# Shaping a minibinder against a Nitrospira RHS repeat protein

The target is an RHS repeat protein from an unclassified Nitrospira, possibly a single domain of it. The binding site spreads across many β-strands and loops, where aromatic and aliphatic side chains lie among polar ones. The binder has 63 residues and four helices.

Target sequence: MTVVDEIEAVALERSWRATARLTDALNQITRFTYDPANGNLLTITDPRTHTTTVTYNAFGQPSSVTNPLNHSSTFEYDAVGNLIASTDPVGNKTQQSYDAVSRLTALIDPRGKTTQFDYDPVNQVSQITDALSGVTGFAYDPNGNLLTLTDAKNQTTTYTYDTMDRLATRKDALNRTESYGYVGEKNRARLVF

Starting binder: MRREEMRRIFDRMLAEGIPHRRLARAFDLSDLENFLILLEFAFELGNGQLIVEVIQARREARR

Folding the sequences together gives this model.
């Protein structure tokens, strides 16, 4: 069971919602803190009291994440707010390219190896091309649910959905089927790329 | 069971190489519980870029 408490800051009114917590089924608590002036997430502290810290640039964008060992990753943005670079604690840089409507088109790893993303006319990922020119293709139903994923070895995974567009089954290329059940008609996430 | 369902979808999207930007936006992050659960998943991975994308997606969802 997950129990959530939120305290969130509303700076202009001095409303004091500056912390939150998650309590899992074993009563282990993850704690979150926020800047009361602007509502930015500042820290995440796990049940073993290990803290991750987030800092922000002048535009309110996350500029660094520092892990419990005091190792920092940094993040750079373009003029429209897209994340264009991530640098890990040892200096390995991953870069991202975007099209004119801010969709991710390329991911470049620290060695310069590029993954490319292509989109269909309705803004769904239609294929991913890895650095070895291996292509994974995606097909969708009219509601935008993912129906098939075909990998570079031409092996196809097939998905089905219930009447509420919730993932019902996943069948891999070896016909091994995974089924999902739902209780009630509450929040759901769809498998949409 | 919300957490378990989110974990299954999260793990699948990671395994298929879906961009972190889209993974973070696949969940309704206007919902506080969803936000904190997804943020915890990103934290458990030690994935700073995913943490950043989840934070940004939450800010967008709350506008």
């Amino acid at each position: 069971m997950t129990v959530v408490d939120e305290i969130e800051a509303v700076a202009l009114e001095r409303s004091w919602r500056a912390t939150a917590r998650l309590t899992d089924a074993l009563n282990q608590i993850t704690r979150f803190t926020y800047d009361p002036a602007n509502g930015n997430l500042l820290t995440i502290t796990d049940p073993r009291t290990h803290t991750t810290t987030v800092t922000y640039n002048a535009f309110g964008q996350p500029s660094s994440v520092t892990n419990p060992l005091n190792h920092s990753s940094t993040f750079e943005y373009d003029a429209v707010g897209n994340l264009i670079a991530s640098t890990d604690p040892v200096g390995n840089k991953t870069q991202q390219s975007y099209d004119a409507v801010s969709r991710l088109t390329a991911l470049i790893d620290p060695r310069g190896k590029t993954t490319q993303f292509d989109y269909d006319p309705v803004n769904q990922v239609s294929q991913i091309t890895d650095a070895l020119s291996g292509v994974t293709g995606f097909a969708y139903d009219p509601n935008g649910n993912l129906l098939t994923l075909t990998d570079a070895k031409n092996q196809t995974t097939t998905y089905t959905y219930d009447t509420m567009d919730r993932l019902a089954t996943r069948k891999d290329a070896l016909n091994r089927t995974e089924s999902y059940g739902y209780v009630g008609e509450k929040n759901r996430a769809r498998l949409v790329f | 069971m919300r957490r378990e369902e989110m974990r299954r979808i999260f793990d699948r999207m990671l395994a298929e190489g879906i961009p972190h930007r889209r993974l973070a936006r696949a969940f309704d992050l206007s919902d506080l519980e969803n936000f904190l659960i997804l943020l915890e998943f990103a934290f458990e991975l030690g994935n700073g870029q995913l943490i950043v994308e989840v934070i940004q997606a939450r800010r967008e969802a709350r506008r």

Every structure and outcome here is computed, and none is measured. Each round makes one or more replacements in the working design, the best binder found up to that point.

## Round 1: Q49→H

Binder Q49, in helix 4, rests against target L83. What happens if histidine takes its place?

The calculation strongly disfavors the change, and Q49 stays. The variant has no reliable placement on the target, so its contacts cannot be read. Perhaps a rigid ring fits poorly where a flexible amide lay.

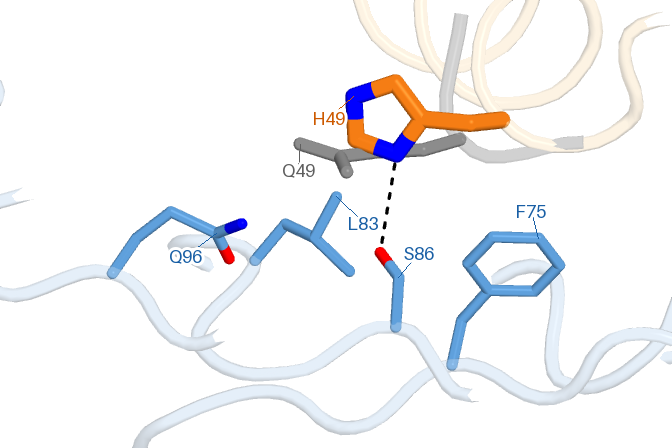
Q49→H beside target F75, L83, S86 and Q96, with the old side chain in gray, the new one in orange and target residues in blue. Throughout, dashed lines are the polar contacts of just the one model drawn; the text counts only contacts that most of the models share.

## Round 2: G48→A/R62→H

In binder helix 4, G48 grazes target V65 and F75, while R62 forms a salt bridge with target E8. How do alanine at 48 and histidine at 62 fare together?

Predicted binding is about the same, and neither is kept. A48 settles against V65 and binder Q49 reaches F75, but H62 has no lasting partner. A gain may offset a loss, or both may matter little.

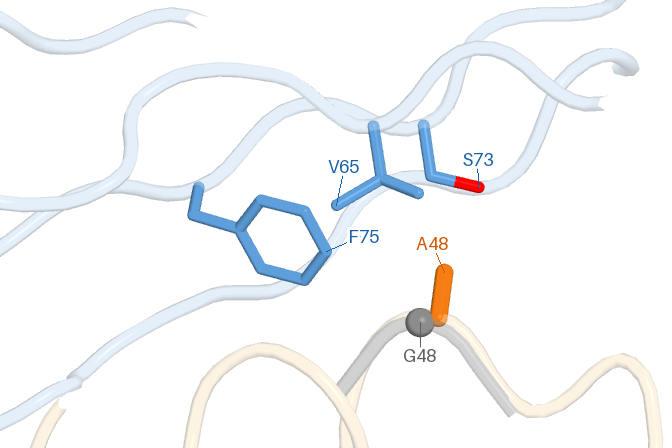
G48→A with target V65, S73 and F75.

## Round 3: Q49→L

Binder Q49 still lies against the hydrophobic target L83. How does leucine compare there?

This variant is predicted to bind worse, so glutamine remains. L49 contacts target F75 instead of L83, and binder L32 loses target V4. Taken with the histidine result, this suggests that rings and branched hydrocarbons suit the position poorly, despite its nonpolar neighbors.

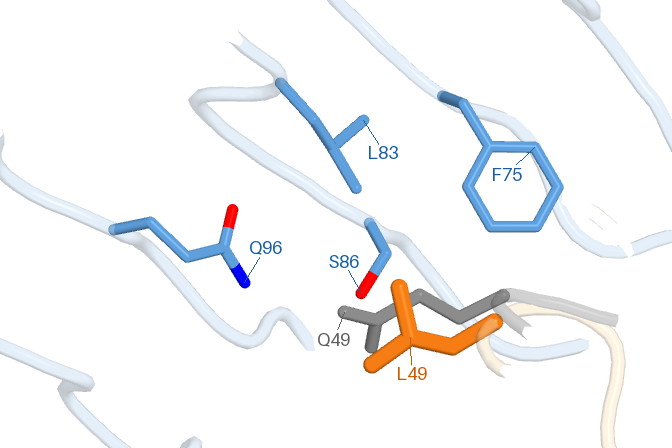
Q49→L near target F75, L83, S86 and Q96.

## Round 4: E40→Y

Binder E40, in helix 3, touches target L22 and hydrogen-bonds to target T30. What does a tyrosine do here?

The predicted effect is negative, and E40 is retained. Y40 lies against both residues but makes no hydrogen bond. Binder L32 trades target V4 for I7, and binder I37 loses target T2. The ring's packing probably fails to repay the lost bond to threonine.

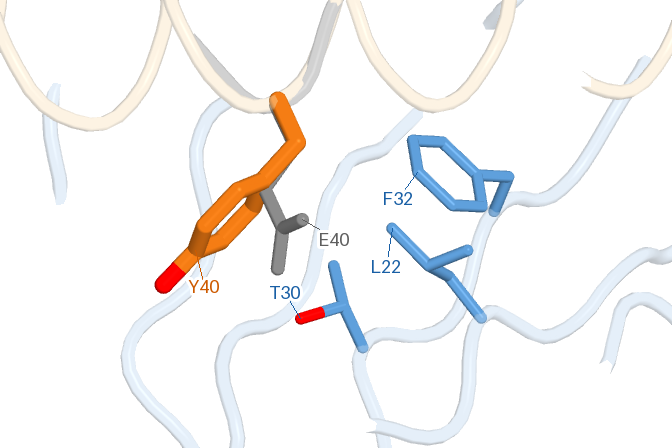
E40→Y with target L22, T30 and F32.

## Round 5: A24→E

Binder A24, in helix 2, has no persistent contact with the target. What follows when it becomes glutamate?

Binding is predicted to be far worse, with no dependable bound arrangement, and alanine stays. The contacts offer no explanation. A larger, charged side chain might disturb the binder's fold or come too near nonpolar target surface.

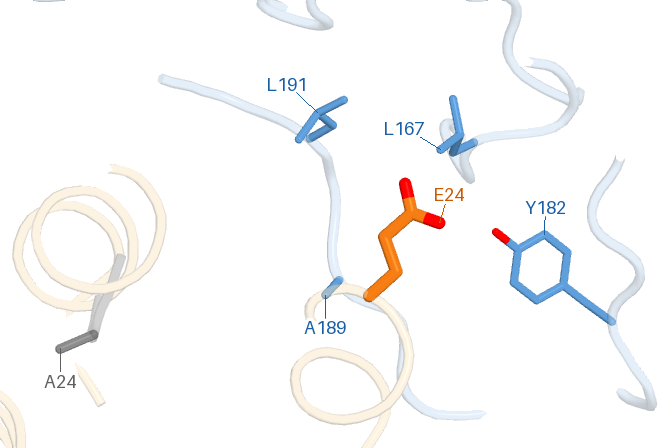
A24→E, laid onto the earlier design's pose, with target L167, Y182, A189 and L191.

## Round 6: E53→K

Binder E53, in helix 4, only brushes target L83. What comes of reversing its charge with lysine?

The predicted effect is large and negative, so the replacement is dropped. No trustworthy complex emerges, and the faint contact with L83 does not account for that. The acid may help balance charges within the binder or across the interface.

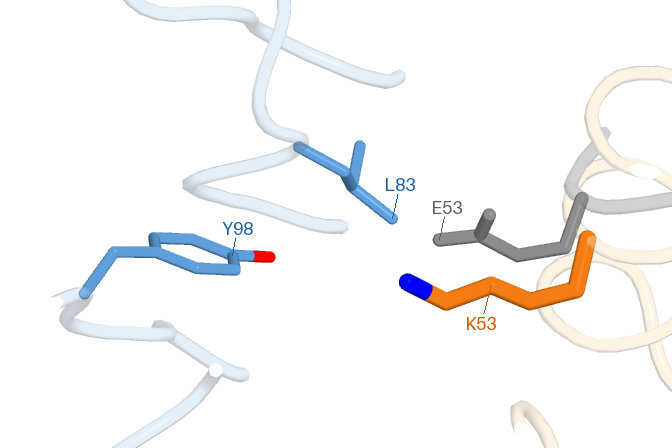
E53→K beside target L83 and Y98.

## Round 7: R59→Q

Further along helix 4, binder R59 hydrogen-bonds to target N40. How does the shorter, neutral glutamine perform?

It is favored by the calculation and enters the working design. Q59 hydrogen-bonds to the backbone of target G60, and binder Q56 leaves target P62 and bonds to the backbone of G81. Binder I37 loses target T2. An amide can both donate and accept hydrogen bonds, and its reach may suit this loop backbone better than arginine's does.

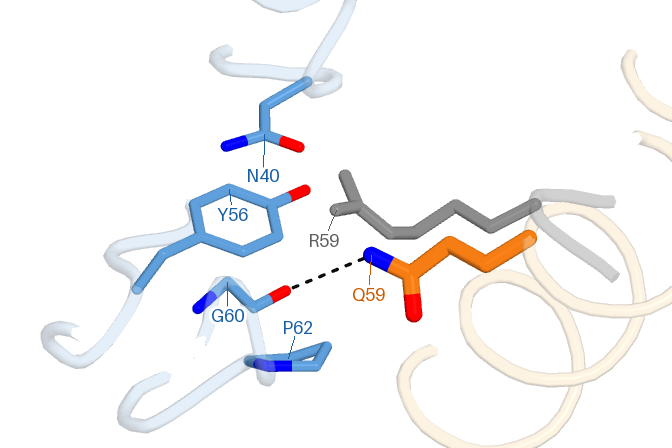
R59→Q among target N40, Y56, G60 and P62.

## Round 8: L32→E/Q49→S

Binder L32, in helix 3, sits against target E6, and binder Q49 against target L83. What is the result of glutamate at 32 combined with serine at 49?

The pair is predicted to bind better, and both are carried forward. E32 hydrogen-bonds to target Y34, while S49 only skims target F75, L83 and S86. Binder Q56 regains target P62, and binder E40 loses target L22. Pairing a carboxylate with the tyrosine hydroxyl may help, as may less bulk at 49, but their contributions cannot be separated.

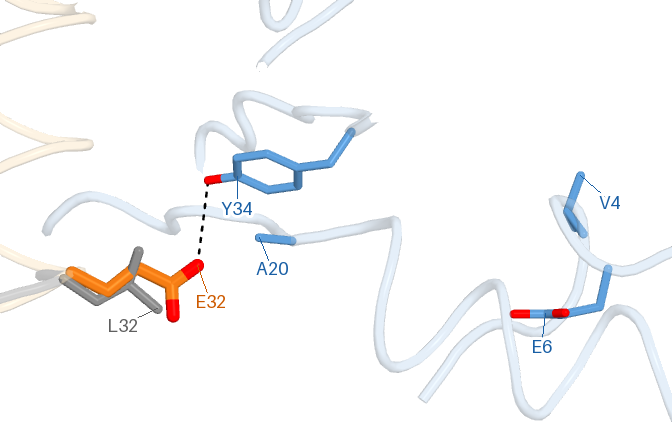
L32→E with target V4, E6, A20 and Y34.

## Round 9: F43→D

Binder F43, in helix 3, lies across target I44, D46 and T52. What happens when this large ring gives way to aspartate?

The predicted effect is positive, and the working design takes D43. It keeps contact with I44 and hydrogen-bonds to T52. Target L41 now meets binder F35 instead of I55, and binder Q56 slips off target P62. This partly polar patch seems to reward a hydrogen-bond acceptor more than broad aromatic cover.

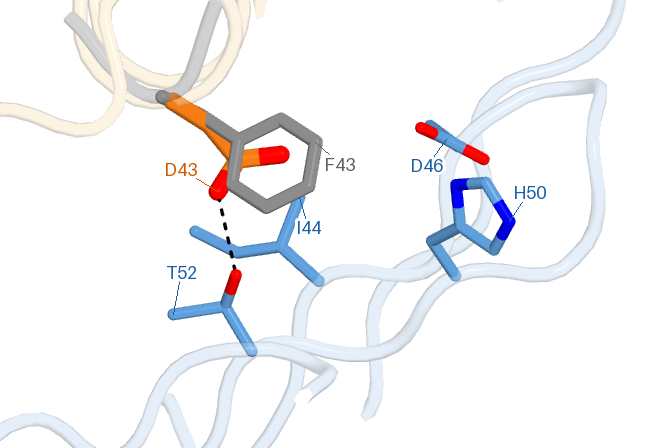
F43→D near target I44, D46, H50 and T52.

## Round 10: E16→A

Binder E16, in helix 1, presses against target L149 and F193. How does trimming it to alanine turn out?

The calculation favors alanine, which is adopted. A16 touches target F138 and F193. Binder I9, I18 and Q56 pick up target A189, V125 and P62 respectively, while binder F27 loses A189. Removing a charge from nonpolar surroundings likely spares the cost of stripping away its water.

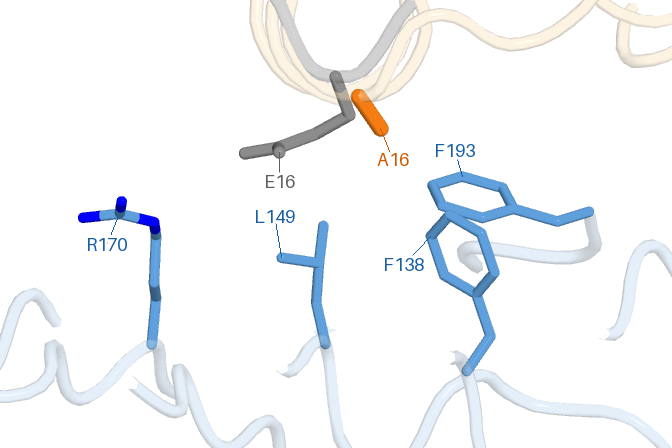
E16→A with target F138, L149, R170 and F193.

## Round 11: R12→K/P19→N

Binder R12, in helix 1, touches target L191 and the like-charged R170, and forms a salt bridge with E178. Binder P19, in the following loop, rests on target L104 and F117. What do lysine at 12 and asparagine at 19 bring?

Together they are disfavored by the calculation, and both are discarded. K12 merely grazes target L167, whereas N19 keeps proline's partners. Binder E5 loses target Y182 and binder I9 loses A189 and R190, although binder R62 gains target W16. Helix 1 appears to loosen, which could reflect the missing arginine contacts, a more flexible loop, or both.

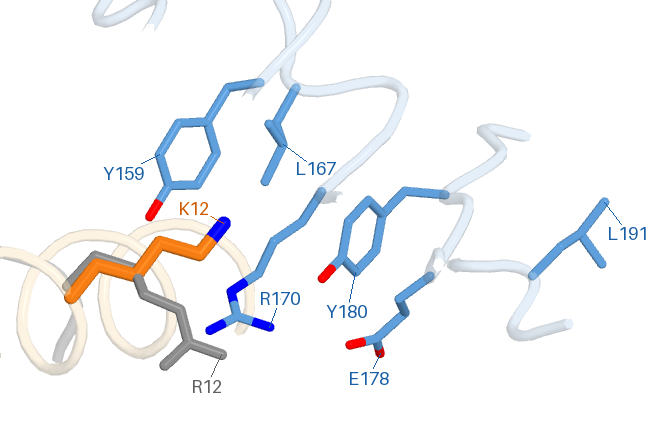
R12→K among target Y159, L167, R170, E178, Y180 and L191.

## Round 12: R8→V

Binder R8, in helix 1, leans on target Y180. What changes with valine?

The predicted effect is neutral, so R8 stays. V8 still touches Y180, suggesting that this contact needs no positive charge. The salt bridge from binder R12 to target E178 disappears, as does the contact of binder F35 with target Y34, at no evident net cost.

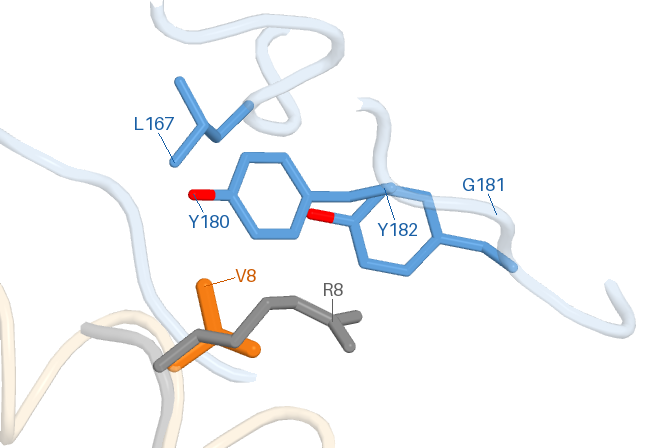
R8→V beside target L167, Y180, G181 and Y182.

## Round 13: R12→Q

Binder R12 lies on target L191, near both the attracting E178 and the repelling R170. How does uncharged glutamine fare in that setting?

It is predicted to bind about equally well, and the working design keeps arginine. Q12 holds on to L191 and hydrogen-bonds to target Y159 and R170. Binder F27 regains target A189, while binder F35 loses target Y34. New hydrogen bonds and relief from repulsion plausibly balance the lost salt bridge.

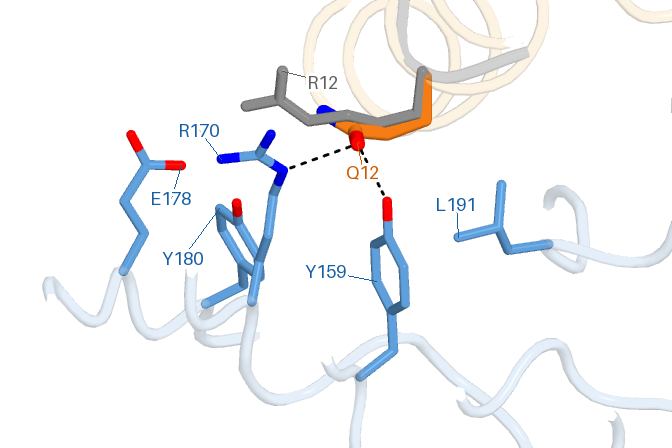
R12→Q with target Y159, R170, E178, Y180 and L191.

## Round 14: E5→A

Binder E5, early in helix 1, touches target Y182 and N187 and hydrogen-bonds to the latter. What does alanine do in its place?

The calculation shows no real preference, and E5 remains. A5 keeps only Y182, and binder R12 loses its bridge to target E178. These polar links may add little because water competes for them.

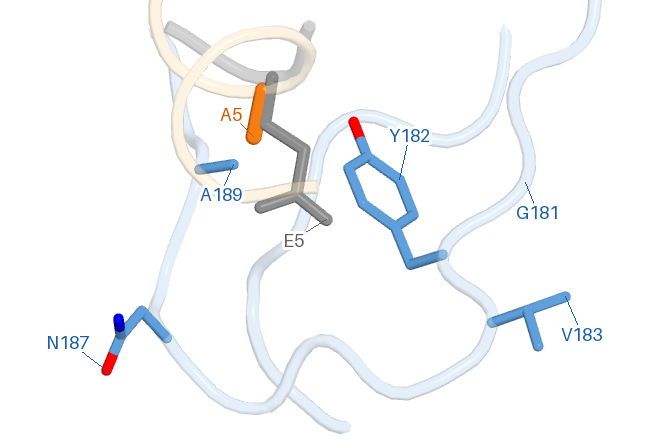
E5→A near target G181, Y182, V183, N187 and A189.

## Round 15: F35→N

Binder F35, in helix 3, nestles against target Y34 and L41. What results from exchanging its ring for asparagine?

The variant is predicted to bind much worse and finds no credible position on the target, so F35 stays. A small amide probably cannot replace the ring's hydrophobic packing, which may also support the binder's own fold.

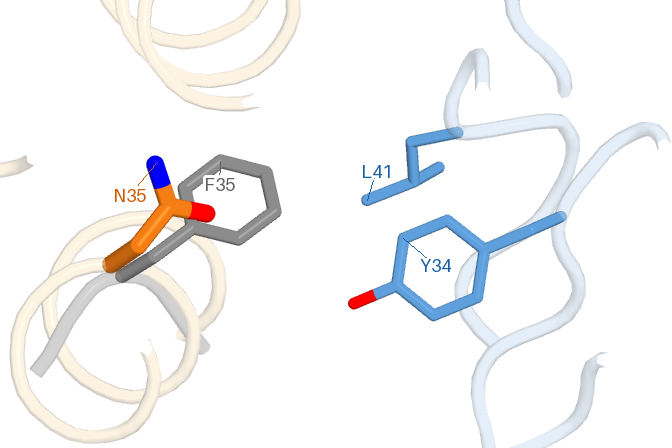
F35→N, laid onto the earlier design's pose, with target Y34 and L41.

## The resulting design

The best design overall is the one from round 10, carrying E16→A/L32→E/F43→D/Q49→S/R59→Q. It is predicted to bind far better than the starting binder, and its interface is modelled with confidence.

Final binder: MRREEMRRIFDRMLAAGIPHRRLARAFDLSDEENFLILLEFADELGNGSLIVEVIQARQEARR

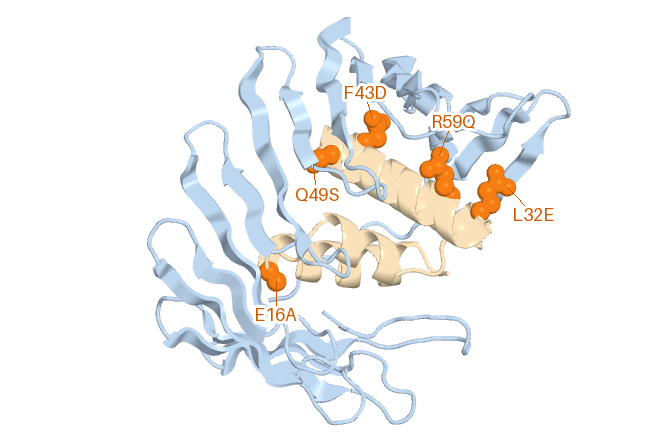
The whole final complex, with the target in pale blue, the binder in pale orange and the side chains that differ from the start as orange spheres.

## What this target wants from a binder

The predictions favor broad hydrophobic contact combined with well-placed hydrogen bonds. Binder F35, L36, I37 and L39 cover target L22, F32, Y34, L41 and I44, while binder I51, V52 and I55 cover the area around target P62. Binder I9, M13, A16 and I18 gather around target L191 and F193, and binder R21 and R22 bond to target loops. Of these positions only 16 and 35 are tested, with alanine preferred over glutamate at 16 and phenylalanine over asparagine at 35.

Among the polar contacts, the calculation favors acids at binder 40 and 43, facing target T30 and T52, and glutamine at 59, facing the backbone of target G60. Glutamate at 32, facing target Y34, is favored together with serine at 49. Binder positions 5, 8 and 12 tolerate alanine, valine and glutamine respectively, with no clear gain.

The predictions argue against histidine or leucine at binder 49, tyrosine at 40, and lysine at 12 combined with asparagine at 19. They also weigh heavily against glutamate at 24 and lysine at 53, so a position with little target contact is not necessarily free to change.